# Nanobody substitutions against a DUF861 domain-containing protein

Target, a DUF861 domain-containing protein from Actinomycetes (possibly one domain of it): MIELSVATEDLSLPEDYPLENVLYGTPAAKVQWLRTSTQGEGQLYVGVFTCEPCGVEDELLGDESVYMLEGRMTVEVIGGESVSLGAGDMASFPKGTKTVVHVHEPIKKFFVISG

Starting nanobody, numbered sequentially rather than by an antibody scheme: QVQLVESGGGLVQAGGSLRLSCAVSGRTSVVAAFGWFRQAPGKEREFVAGIKVNDGSTYVADSAKGRFTISRDNAKNSVYLQMDSLKPEDTALYYCAAIPPFRSRNVDNAKVYNYWGQGTQVTVSS

All structures and outcomes here are computed predictions, and none was tested experimentally.

## 1. R27→Y

When R27→Y was introduced, the predicted complex was weaker than with the starting design, which remained the template (the best design so far). In CDR1, the arginine had lain against target W33 and hydrogen-bonded to target T36. Tyrosine could not be placed reliably, but a rigid ring may struggle to do both jobs.

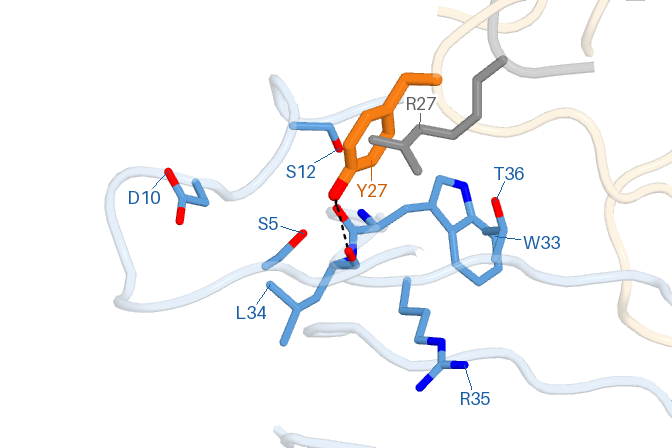
R27→Y near target W33 and T36, with the old side chain gray, the new one orange and target residues blue. The close-ups each come from a single predicted structure, whose polar contacts are dashed; the description keeps to bonds found in a majority of the models.

## 2. P101→S + F102→L + R103→D

All told, this CDR3 variant was predicted to bind more weakly than the template. P101 and F102 had covered a hydrophobic patch including target W33, Y45, L61 and I113, while R103 hydrogen-bonded to the target's P18 backbone. The new pose was uncertain; lost nonpolar surface and an added negative charge near target E20 were both plausible causes.

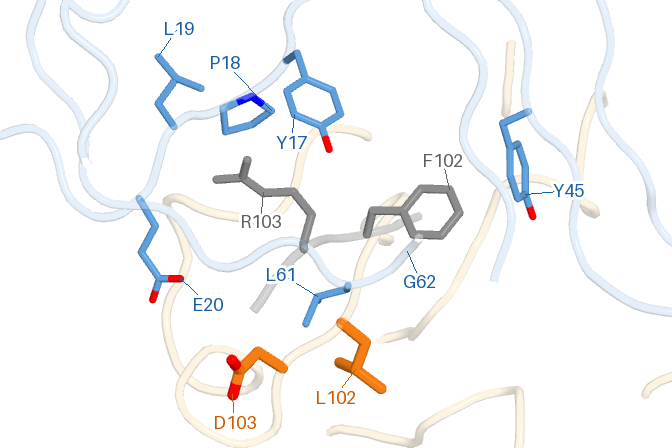
F102→L and R103→D laid onto the template's pose, near target Y17, E20, Y45 and L61.

## 3. S29→T + P100→Q + R103→S

As I saw it, this trio was a predicted gain for binding, and it became the template. In CDR1, T29 kept serine's hydrogen bond to target T36 and added packing there. Q100 stayed against target Y17 and hydrogen-bonded to target E15, which proline's ring cannot do. S103 gave up arginine's contacts with target P18 and L19, but its backbone and that of F102 now bonded to target Y17. The credit could not be divided.

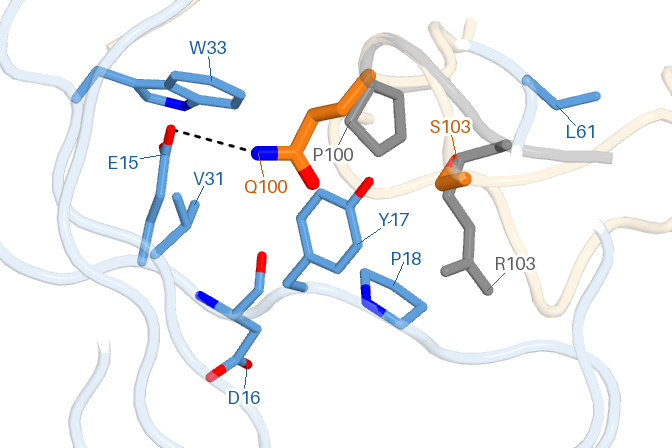
R103→S and P100→Q beside target E15, Y17 and P18.

## 4. N114→D

Compared with the template, N114→D in the binder's CDR3 produced much looser predicted binding. Asparagine had rested on target P18 and hydrogen-bonded to the target's D16 backbone. No dependable pose emerged, but aspartate lacks the amide's hydrogen-bond donor, and I suspected repulsion from target E15 and D16.

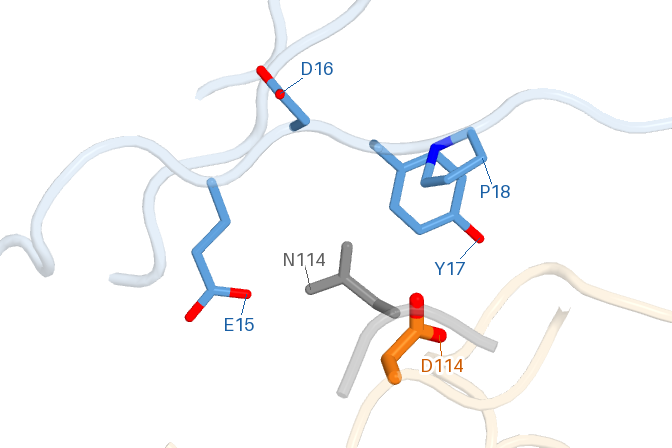
N114→D beside target E15, D16 and P18.

## 5. R27→T + Q100→W + P101→L

These substitutions were expected to weaken binding. They removed the arginine that hydrogen-bonded to target W33, L34 and T36, the glutamine that bonded to target E15, and the proline lying against target W33 and Y45. Lost polar contacts may have mattered, though the replacements' positions were unresolved.

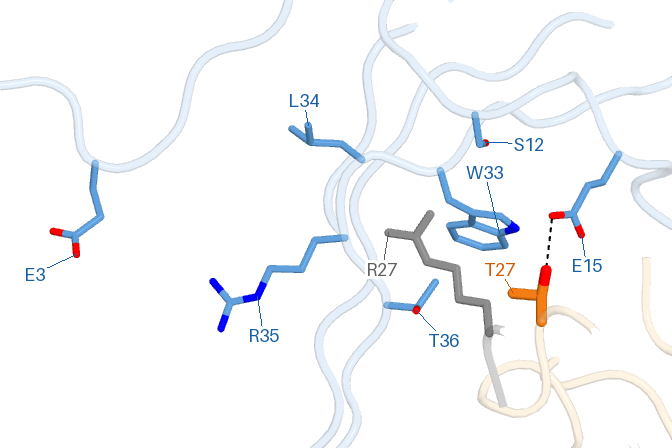
R27→T near target W33, L34 and T36.

## 6. T29→L + N54→P + S104→T

When these three were introduced, the modelled complex was far weaker, with no trustworthy pose. Leucine lacks the hydroxyl that T29 had offered target T36, and an added methyl might have disturbed S104's hydrogen bond to target E20. N54, in CDR2, had no consistent target contact, so any harm from proline was probably indirect.

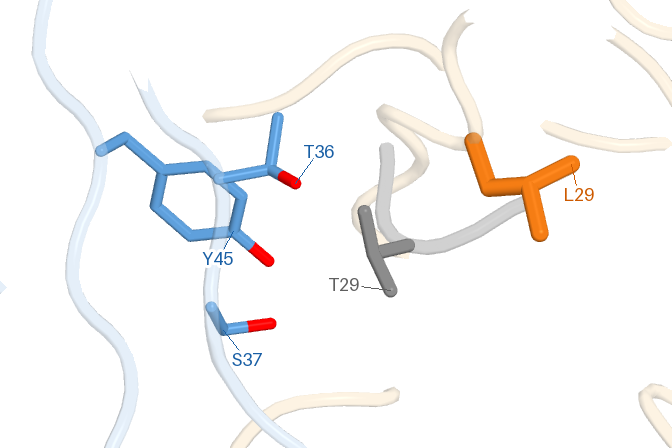
T29→L near target T36, S37 and Y45.

## 7. T29→R + N54→Y + N114→H

Overall, this candidate was predicted to bind more weakly. Larger side chains replaced the noncontacting N54 and two compact hydrogen-bonding residues, T29 at target T36 and N114 at the target's D16 backbone. Crowding seemed possible, but the geometry was too uncertain to tell.

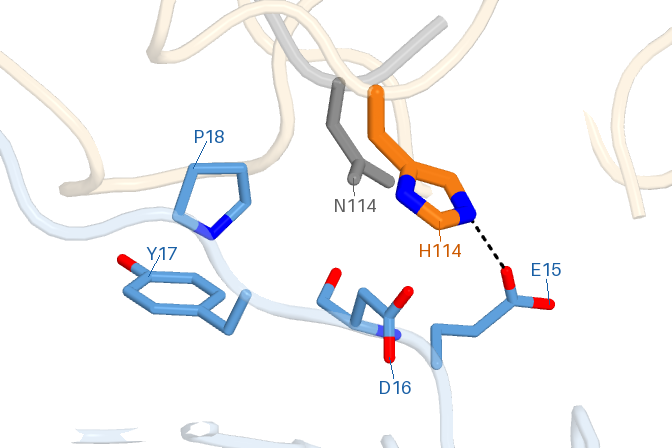
N114→H beside target D16 and P18.

## 8. V30→L + Y113→W + Y115→I

I read this combination as a large loss for predicted binding. V30, in CDR1, had nestled against target W33 and T36; in CDR3, Y113 only grazed target P18, while Y115 hydrogen-bonded to target E15. Isoleucine's side chain cannot make that bond, although without a settled pose I could not single it out.

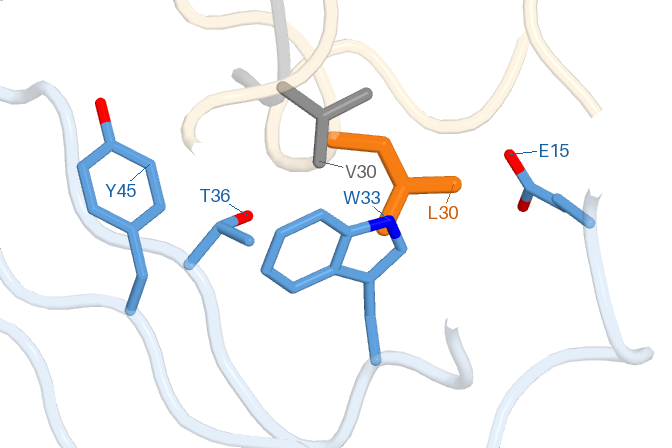
V30→L near target W33, T36 and Y45.

## 9. V31→I + F102→Y + N114→A

Relative to the template, these substitutions produced tighter computed binding, and all were carried forward. F102 had sat against target Y45, L61, G62 and I113. Tyrosine kept the I113 contact, met target Y17, F49 and F111, and hydrogen-bonded to target E64 and K109, suggesting a use for its hydroxyl.

A114 still touched target P18 but lost the bond to the target's D16 backbone, which Q100 picked up. Binder position 31 made no lasting contact before or after. The gain belonged to the set, and came despite S104 losing its bond to target E20.

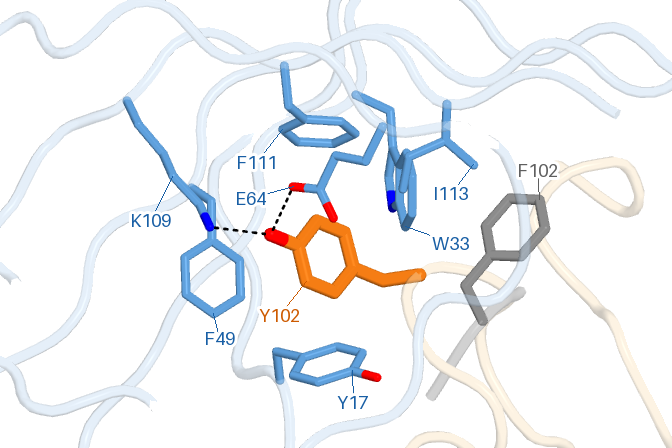
F102→Y among target Y17, F49, E64, K109 and F111.

## 10. P101→R + R105→Q + N106→D

This CDR3 set was expected to weaken binding greatly. R105 had formed a salt bridge with target E20, and N106 had hydrogen-bonded to it. The new arrangement was unclear, but the substitutions plausibly turned attraction into repulsion there, while bringing a charge to the nonpolar contact with target W33 and Y45.

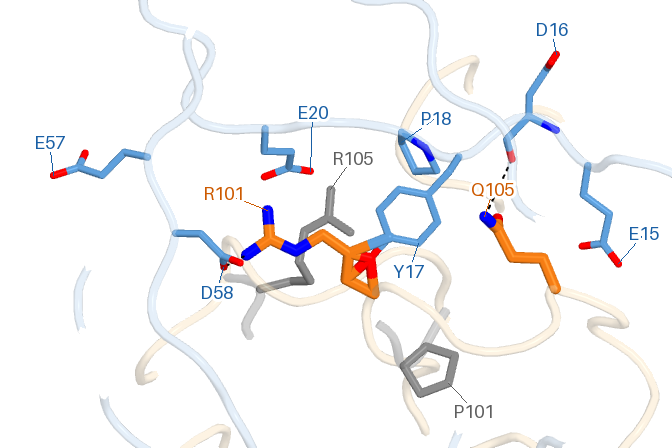
P101→R and R105→Q near target Y17, P18 and E20.

## 11. P101→S

When P101→S was introduced alone, the predicted complex was weaker. Proline's packing against target W33 and Y45 disappeared, and serine merely brushed target Y17. Y102 shifted onto the vacated aromatics, losing its bond to target E64. I inferred that position 101 needed nonpolar bulk.

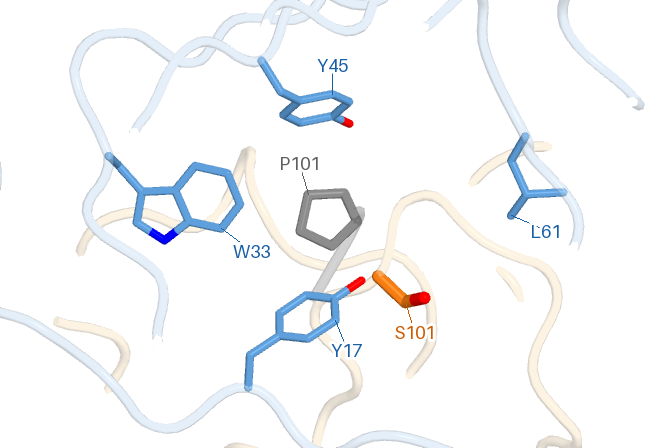
P101→S near target Y17, W33 and Y45.

## 12. V112→Y

All told, the V112→Y variant was predicted to bind far more weakly. Both side chains leaned on target E20 from CDR3, so the local contact did not explain it. Elsewhere, Q100 lost its bond to target E15 and Y102 left target Y17 and F49, hinting that the larger ring displaced the loop.

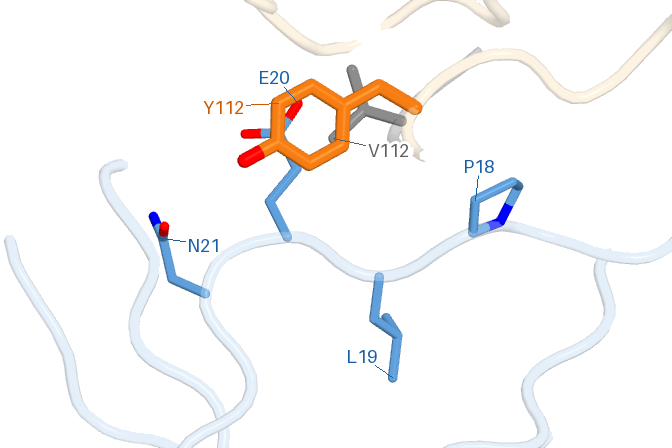
V112→Y beside target P18, E20 and N21.

## 13. P101→I

To my eye, P101→I was a gain for predicted binding, and it became the template. Isoleucine kept proline's contacts with target W33 and Y45. Y102 traded packing on target Y17 for target Y45 and L61, and the T29 backbone gained a hydrogen bond to target Y45. A branched hydrophobe without proline's backbone constraint may have seated the loops better.

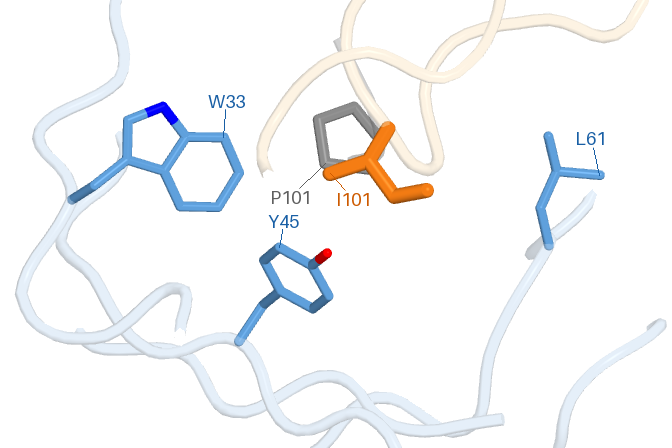
P101→I against target W33, Y45 and L61.

## 14. I101→L + Y113→V + A114→Y

Against the template, this trio produced much looser predicted binding and no reliable pose. Leucine altered the branching that had suited target W33 and Y45, and tyrosine added bulk where A114 had met target P18. Y113 had scarcely reached the target but might have supported CDR3. Any of them could have been responsible.

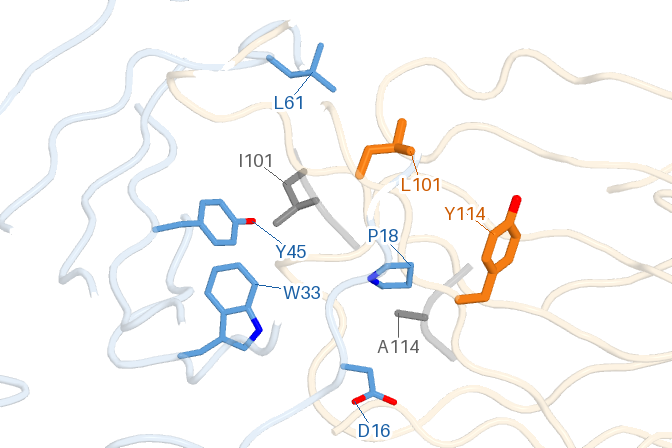
I101→L and A114→Y laid onto the template's pose, near target P18, W33 and Y45.

## 15. V30→L + Y102→F + V112→N

This combination was expected to weaken binding sharply. L30 retained valine's contacts with target W33 and T36. F102 stayed on the hydrophobic patch but lacked the template tyrosine's hydrogen bond to the target's G115 backbone. N112 largely withdrew from target E20, and binder N109 lost its bond to that glutamate. Those losses looked the likelier causes, though none was isolated.

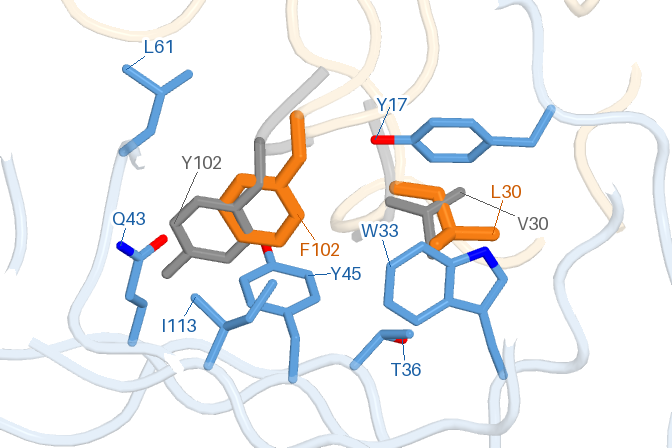
Y102→F and V30→L among target W33, T36, Y45 and L61.

## 16. V30→N + S103→K + Y113→R

With these substitutions introduced, the modelled complex was far weaker. Asparagine put a polar amide where valine had fitted against target W33 and T36, while long cationic side chains replaced two residues that hardly met the target. Poorer CDR1 packing was one possibility, but the pose was too doubtful to confirm it.

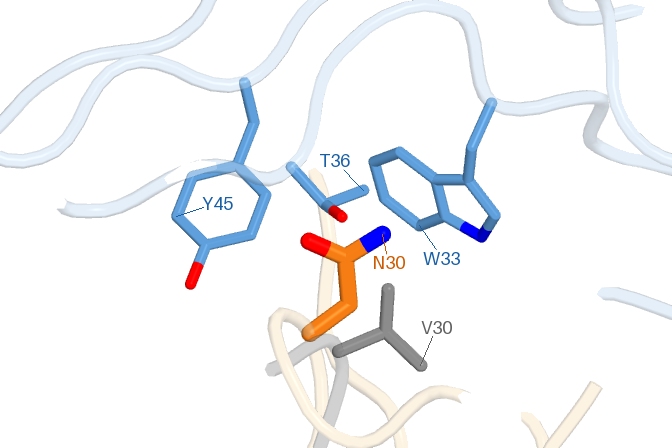
V30→N laid onto the template's pose, near target W33, T36 and Y45.

## The best design and what the target wants

Candidate 13 was best overall, with far better predicted binding than the start. It carried S29→T + V31→I + P100→Q + P101→I + F102→Y + R103→S + N114→A.

Final sequence: QVQLVESGGGLVQAGGSLRLSCAVSGRTTVIAAFGWFRQAPGKEREFVAGIKVNDGSTYVADSAKGRFTISRDNAKNSVYLQMDSLKPEDTALYYCAAIQIYSSRNVDNAKVYAYWGQGTQVTVSS

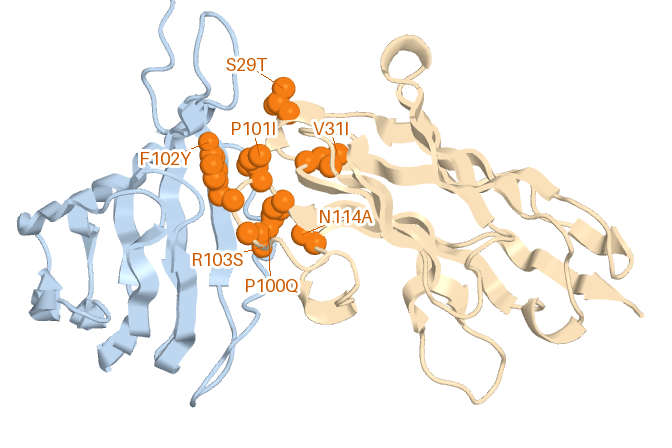
The final complex, with the target pale blue, the binder pale orange and side chains differing from the start as orange spheres.

The predictions favored a hydrophobic CDR3 core over target W33, Y45, L61 and I113: isoleucine at binder position 101, the only gain shown in isolation, and tyrosine at 102, offering both a ring and a hydroxyl. In CDR1, they favored R27, a small hydroxyl-bearing residue at 29 and a compact valine at 30, around target W33 and T36.

Around that core, they favored hydrogen-bond donors facing the target's acids: Q100 and Y115 for target E15, and S104, N106 and N109 for target E20, with the positive R105 pairing with target E59. Positions 112 and 114 fared best small and uncharged.

The clearest things to avoid, each predicted to hurt on its own, were tyrosine at binder positions 27 or 112, serine at 101 and aspartate at 114.